The target is a YlbF family regulator from Erysipelotrichia.

Target sequence: MTDLQKSLLTLKEEINNNDLVKEYFRIRNLVEKNEEINSLKKKINDAQVKLSLSMGEQENHSANKKVYEQLVIKYESHPLIANFLSLQIELRVFLQNIADLLE

Starting binder sequence: SSSESESEAKALLATANGILLSALSKVLQAFSKEEREKAAEEINEQVEKLKEEVKKSKVPDSVKRRINRIIKVIEEIIDLFGENN

A model of the two together, with the target as the first chain:
């Protein structure tokens, strides 16, 4: 096993033992299993498609945009999603810092 | 170490870093297994294209090694956050 391979294995272990990473996985699992969130995500996806298809019709586009925005607000206000989004931001910074150290 | 080789090195490093940023964004945002697998597939496809471009390139070996390290980090992110968890 090369020195680089050993360093990457140690890195993998350190990431998996990190409390931020553990909390990310815990929350991701709760989000994945939440039926209300999954239903909202499907509605947002459908609304986004409908919004895109209405680009040439001002009145329909405006109405579809309002529906899409209302669904996104409801989704982002969900306590699990708010937590998940916050953890994603912190985790991105953490992982980017680790990537910079390995260069 | 021509100016064309330096310009190519900067382009390849920018591509590698762009894929890393995309992985950090798309993979972490995916919470369903289907979304994680789709994100991982997309990023892996970009990584394979980058690997081919690096093989064809005339950049110095030090640059190739740097890009390969970035690729390994990307692959580790996919392994830890995408396909296996």
């Amino acid at each position: 096993m090369t020195d680089l391979q050993k360093s990457l294995l140690t890195l993998k272990e350190e990431i998996n033992n990190n409390d931020l990473v553990k909390e990310y996985f815990r929350i991701r699992n709760l989000v994945e299993k939440n039926e209300e969130i999954n239903s909202l995500k499907k509605k947002i996806n459908d609304a986004q498609v409908k919004l895109s298809l209405s680009m040439g019709e001002q009145e329909n586009h405006s109405a579809n945009k309002k529906v899409y925005e209302q669904l996104v607000i409801k989704y982002e206000s969900h306590p699990l999603i708010a937590n998940f989004l916050s953890l994603q931001i912190e985790l991105r910074v953490f992982l980017q810092n680790i990537a910079d150290l390995l260069e | 170490s021509s100016s064309e080789s330096e310009s190519e090195a900067k382009a390849l490093l920018a591509t590698a870093n762009g894929i890393l940023l995309s992985a950090l964004s798309k993979v972490l945002q995916a919470f369903s297994k289907e979304e994680r697998e789709k994100a991982a597939e997309e990023i892996n496809e970009q990584v394979e294209k980058l690997k081919e471009e690096v093989k064809k390139s005339k950049v110095p070996d030090s640059v190739k090694r740097r890009i390969n390290r970035i690729i390994k980090v990307i692959e580790e992110i996919i392994d830890l956050f995408g396909e296996n968890n």

All structures and effects on binding described here were computed, and none was measured.

## Trial 1: positions 28 and 85

Changing the binder's L to A at position 28 and N to D at position 85 was predicted to be very harmful. L28, in the first helix, had rested against target Y24, L91, R92 and L95, and the terminal N85 against target F25. The variant could not be placed reliably, so the cause remained unclear.

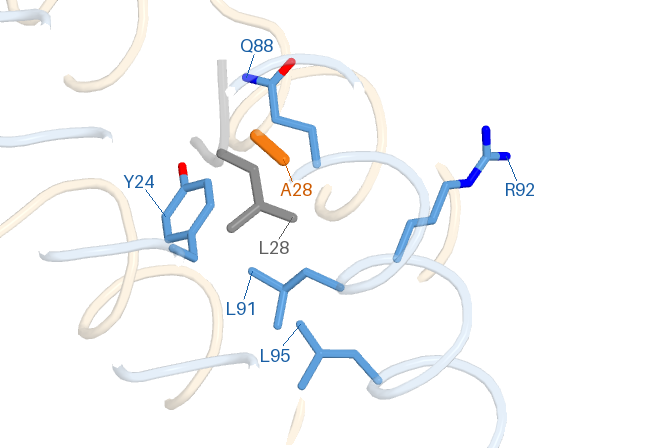
L to A at binder position 28, with the old side chain gray, the new one orange, and target Y24, L91, R92 and L95 blue. Throughout, dashed lines are the polar contacts of just the one model drawn; the description keeps to bonds found in a majority of the models.

## Trial 2: positions 20 and 80

L to I at position 20 and L to V at position 80 were together predicted to be harmless. Binder position 20 only grazed the target either way. Position 80, in the third helix, traded target K12 and I15 for F25. The starting design remained the running best.

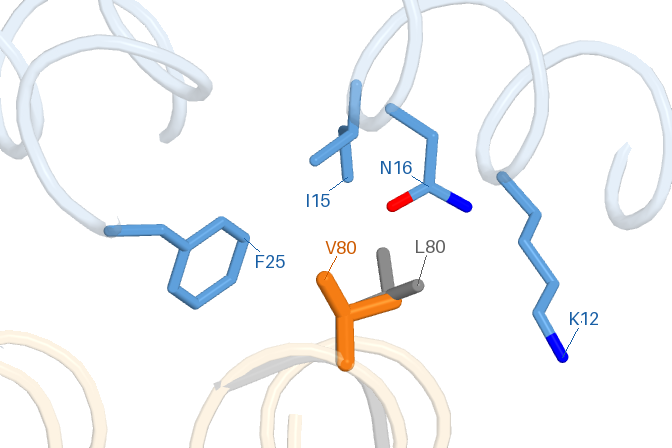
L to V at position 80, with target K12, I15 and F25.

## Trial 3: positions 36 and 76

With R to L at position 36 and E to D at position 76, predicted binding was much weaker. Binder R36, in the second helix, had formed a salt bridge with target E32, while binder E76 lay against target K12. Losing that bridge may have mattered, but no trustworthy pose emerged.

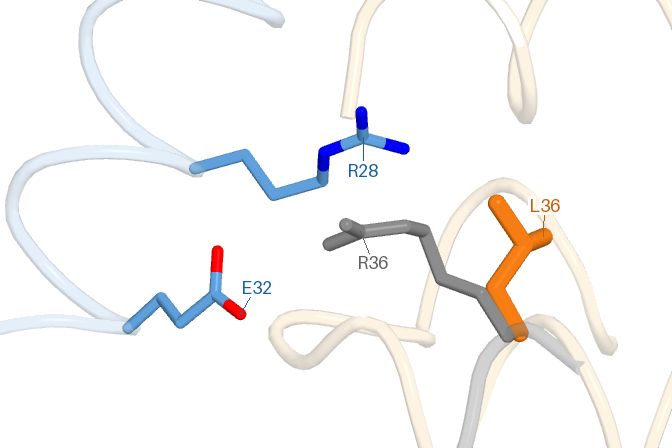
R to L at position 36, overlaid on the earlier pose, with target R28 and E32.

## Trial 4: position 56

K to A at position 56 left the modelled interface essentially unchanged. Neither side chain at this second-helix position made lasting contact with the target.

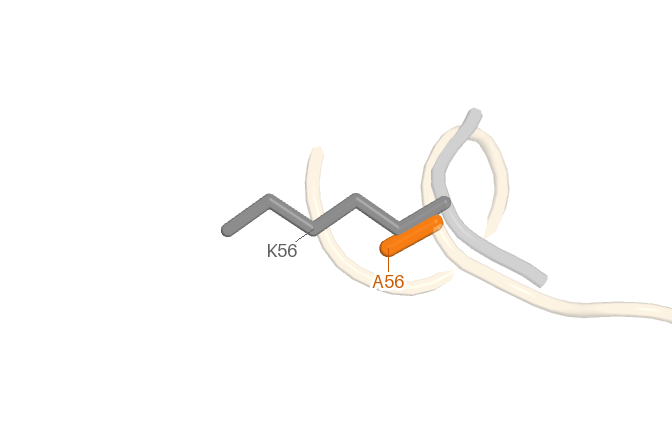
K to A at position 56, with no target residue close enough to show.

## Trial 5: positions 31 and 73

With F to T at position 31 and V to F at position 73, the modelled interface improved. In the binder's loop, T31 gave up contact with target E32 but hydrogen-bonded to target K41. In the third helix, V73 had reached only target A99, whereas F73 spread across the hydrophobic L11, L95, I98, A99 and L102. Either substitution could have helped, and both entered the running best.

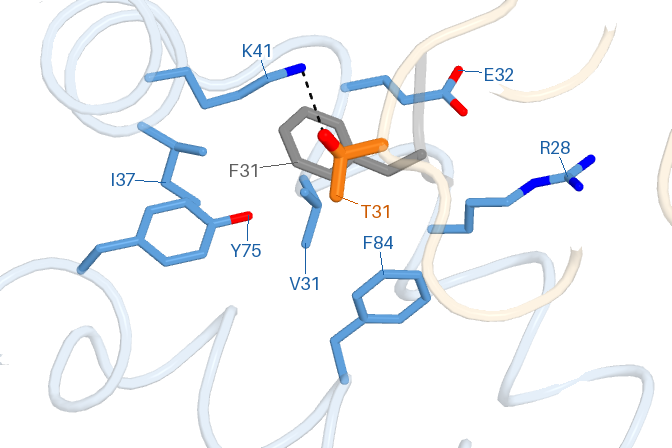
F to T at position 31, with target V31, E32, K41 and F84.

## Trial 6: positions 28 and 81

L to M at position 28 and F to D at position 81 made the modelled interaction much weaker. Binder M28 kept target Y24 and L91 but exchanged R92 for F25. Binder F81 had nestled among target I15, V21, Y24, F25, L91 and L95, whereas D81 offered only a salt bridge to target R28. Emptying that hydrophobic pocket was a likely cause, though the methionine may have contributed.

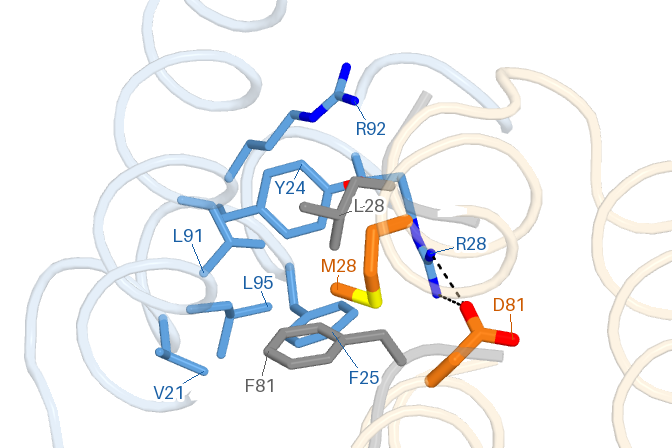
L to M at position 28 and F to D at position 81, with target Y24, F25, R28 and L91.

## Trial 7: position 73

F to L at position 73 was predicted to be damaging. Leucine retained target A99 and L102 but lost L11, L95 and I98. Hydrophobicity alone seemed insufficient here: the patch apparently needed the reach of the larger ring.

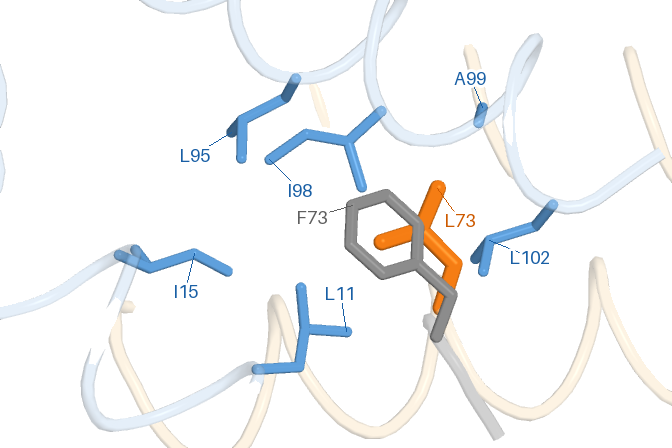
F to L at position 73, with target L11, L95, I98, A99 and L102.

## Trial 8: positions 25 and 81

After S to W at position 25 and F to Y at position 81, the modelled interface deteriorated. Binder W25 leaned on target R92, which serine had only brushed, but Y81 lost target I15 and V21. The added hydroxyl may have suited that nonpolar pocket poorly, although the bulky tryptophan could also have been responsible.

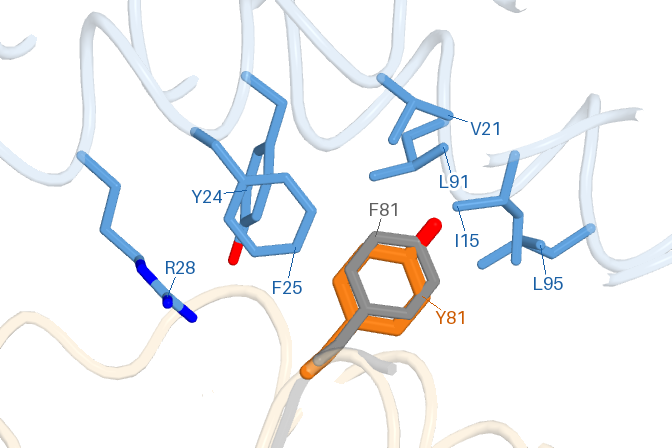
F to Y at position 81, with target I15, V21, Y24 and F25.

## Trial 9: position 32

S to T at position 32 was predicted to be tolerated. This binder loop residue only skimmed target E32 and K41 in both forms, so the extra methyl group probably had little to engage.

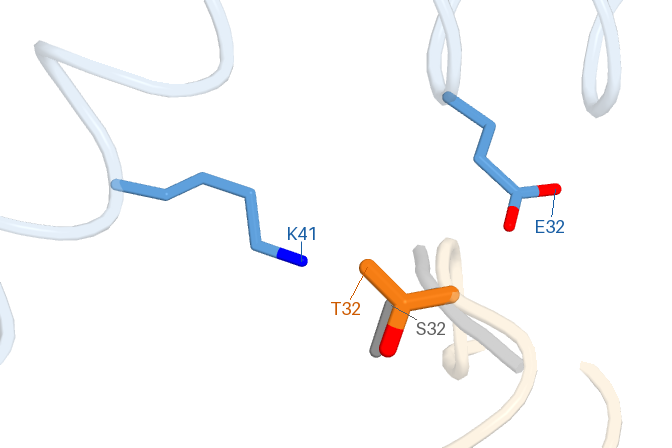
S to T at position 32, with target E32 and K41.

## Trial 10: positions 25 and 80

Predicted binding was about the same with S to V at position 25 and L to Q at position 80. Binder V25 settled against target R92, while Q80 kept target K12 and lost I15. Neither substitution was carried forward.

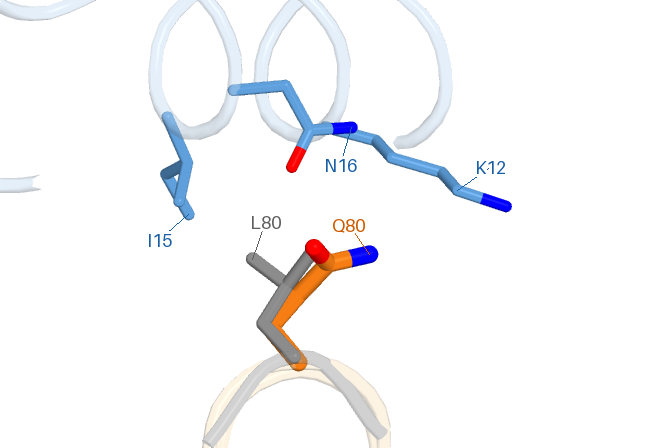
L to Q at position 80, with target K12, I15 and N16.

## Trial 11: position 27

V to D at position 27 was predicted to be harmful. The aspartate gained a backbone hydrogen bond with target Y24, which valine had scarcely reached. However, the salt bridges from binder E35 to target K41 and binder D79 to target K12 disappeared. The new charge may have unsettled the fit indirectly.

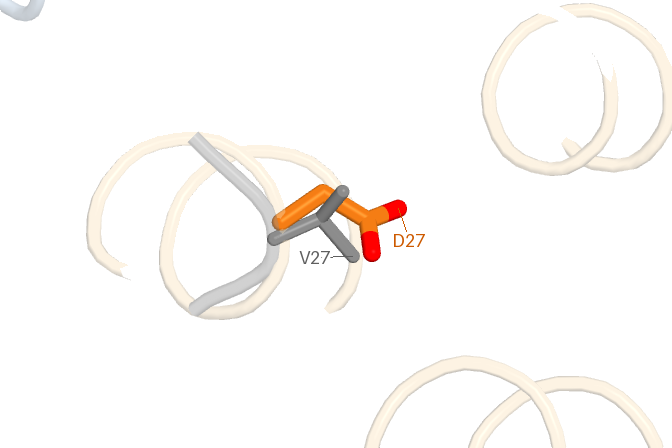
V to D at position 27, with no target residue near enough to draw.

## Trial 12: positions 29 and 31

Q to F at position 29 with T to V at position 31 left the modelled interaction about as strong as before. Binder F29 covered target L85, Q88, I89 and R92, far more than glutamine had. Binder V31, lacking a hydroxyl, lost the side-chain hydrogen bond to target K41. A gain and a loss may have cancelled, or both may have been minor.

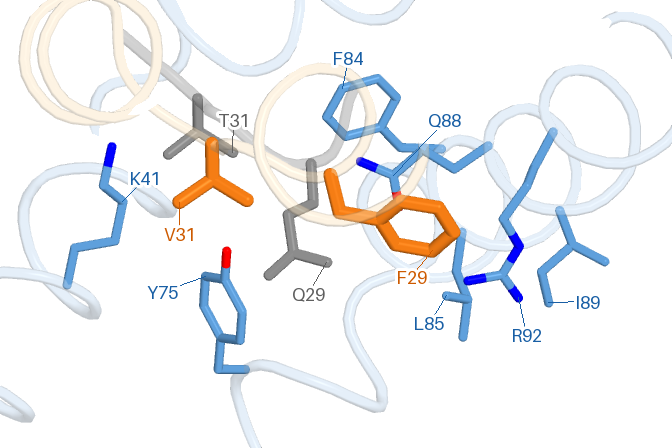
Q to F at position 29 and T to V at position 31, with target K41, F84, Q88 and R92.

## Trial 13: positions 28 and 36

L to E at position 28 and R to L at position 36 were predicted to be severely damaging. The binder shifted, and its E28 paired with target R92 while leaving Y24 and L91. Binder L36 could not maintain the salt bridge to target E32. The new charge pair apparently failed to replace what was lost.

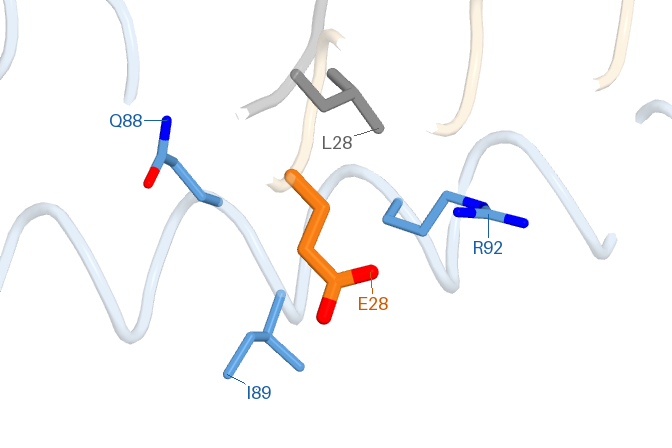
L to E at position 28, with the old binder overlaid on the new pose beside target Q88, I89 and R92.

## Trial 14: position 28

With L to F at position 28, predicted binding was weaker. The ring kept leucine's partners and added target Q88 and L95, while binder L24 lost target Q96. These contacts did not readily explain the decline; perhaps the site preferred leucine's shape.

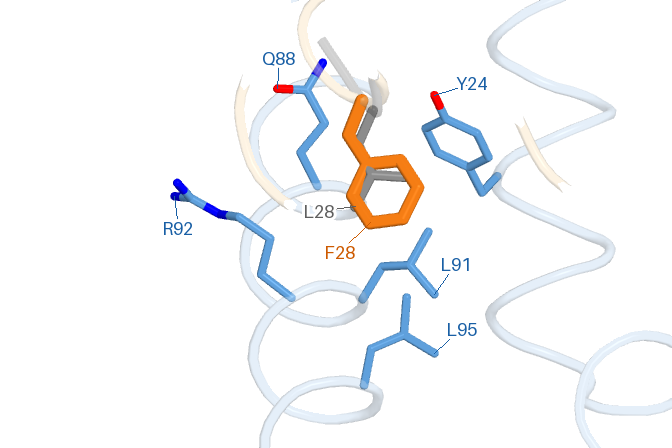
L to F at position 28, with target Y24, Q88, L91, R92 and L95.

## Trial 15: position 28

The modelled interface deteriorated sharply with L to Q at position 28. Glutamine stayed against target L91 and R92 and made a backbone hydrogen bond with Q88, but lost Y24. Since the two side chains are similar in size, the polar amide was probably a poor match for this largely hydrophobic site.

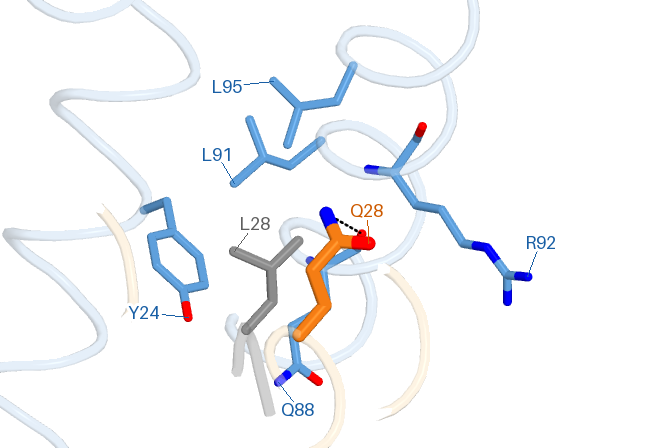
L to Q at position 28, with target Y24, Q88, L91 and R92.

## Trial 16: position 80

On its own, L to Q at position 80 was predicted to be harmless. This time glutamine kept target I15 and released K12. Binder position 80 seemed to be a forgiving spot at the edge of the interface.

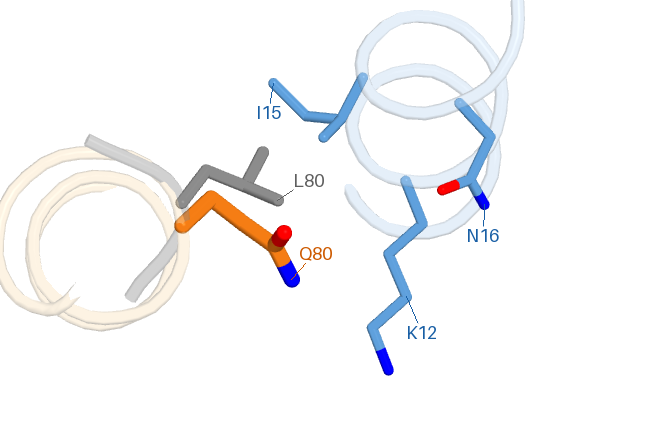
L to Q at position 80, with target K12, I15 and N16.

## Trial 17: position 76

E to L at position 76 was predicted to be advantageous. In the running best, the glutamate had made only glancing contact with target K12. Leucine lay against target L11 and K12, and neighbouring binder I77 reached target L95. The substitution probably extended the hydrophobic surface beside binder F73, and it joined the running best.

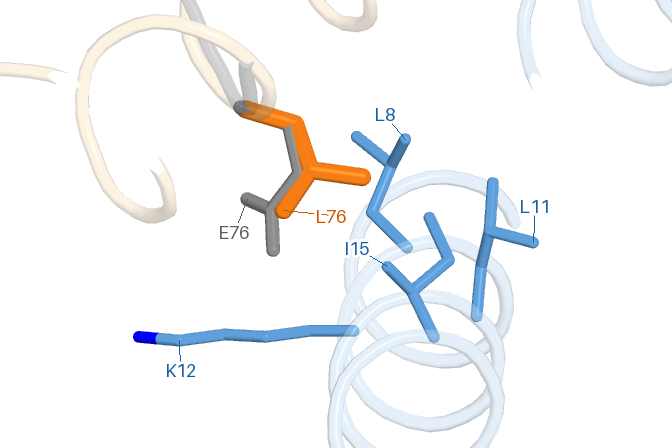
E to L at position 76, with target L8, L11, K12 and I15.

## Trial 18: positions 21 and 80

L to F at position 21 and L to V at position 80 made little difference to predicted binding. Binder position 21 lost its faint contact with target Q96, and V80 kept target K12 while swapping I15 for F25. The running best stayed as it was.

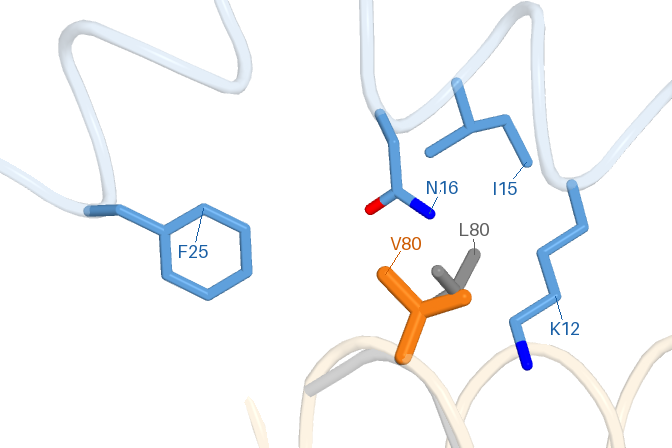
L to V at position 80, with target K12, I15 and F25.

## Trial 19: positions 28 and 77

With L to A at position 28 and I to V at position 77, the modelled interaction got weaker. Binder A28 lost target Y24 and L91, touching Q88 and R92, while V77 drew back from target L95. Both substitutions removed hydrophobic bulk, so either could have contributed.

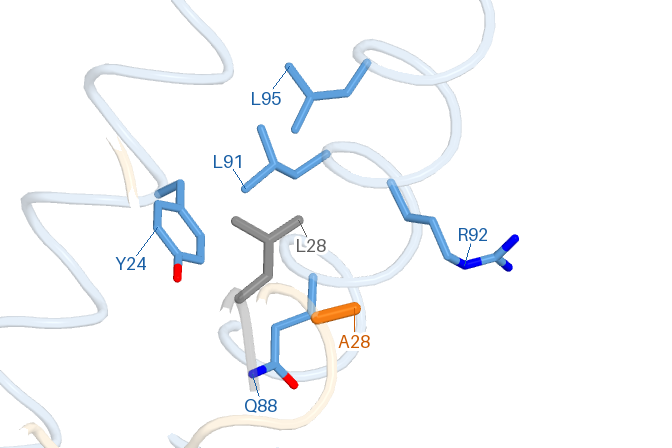
L to A at position 28, with target Y24, Q88, L91 and R92.

## What the target wants from a binder

The best design came from trial 17 and carried F to T at position 31, V to F at position 73 and E to L at position 76. Its modelled interface was confident and much improved over the start.

Final binder sequence: SSSESESEAKALLATANGILLSALSKVLQATSKEEREKAAEEINEQVEKLKEEVKKSKVPDSVKRRINRIIKFIELIIDLFGENN

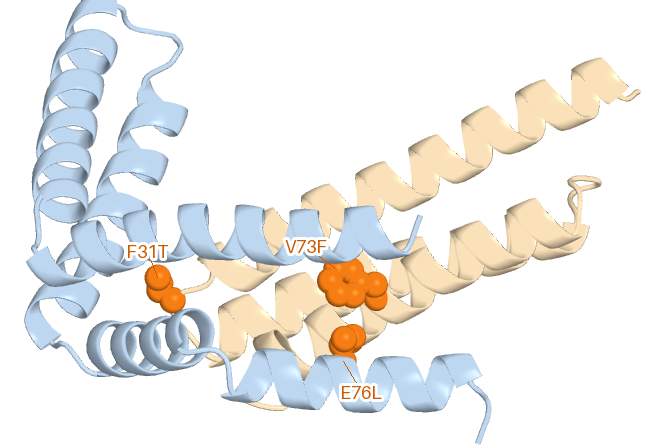
The final complex, with the target pale blue, the binder pale orange and the substituted side chains as orange spheres.

The predictions favored well-fitting hydrophobic side chains on the binder's first and third helices. Position 28 preferred leucine against target Y24, L91 and R92, and every variant replacing it fared worse. Position 73 preferred phenylalanine over the target patch spanning L11 to L102 in the fold, and position 76 preferred leucine beside target L11 and K12. Binder F81 filled the pocket around target I15, V21 and F25, although its replacements came only in pairs of substitutions.

At the edge, the favored design had binder T31 hydrogen-bonded to target K41 and binder R36 paired with target E32, though neither contribution was isolated. Binder positions 32, 56 and 80 tolerated the changes tried.

The predictions argued against polar or bulkier residues at binder position 28, smaller ones at 73 and aspartate at 27, and less firmly against polar groups at 81. Extra contacts alone did not ensure stronger predicted binding.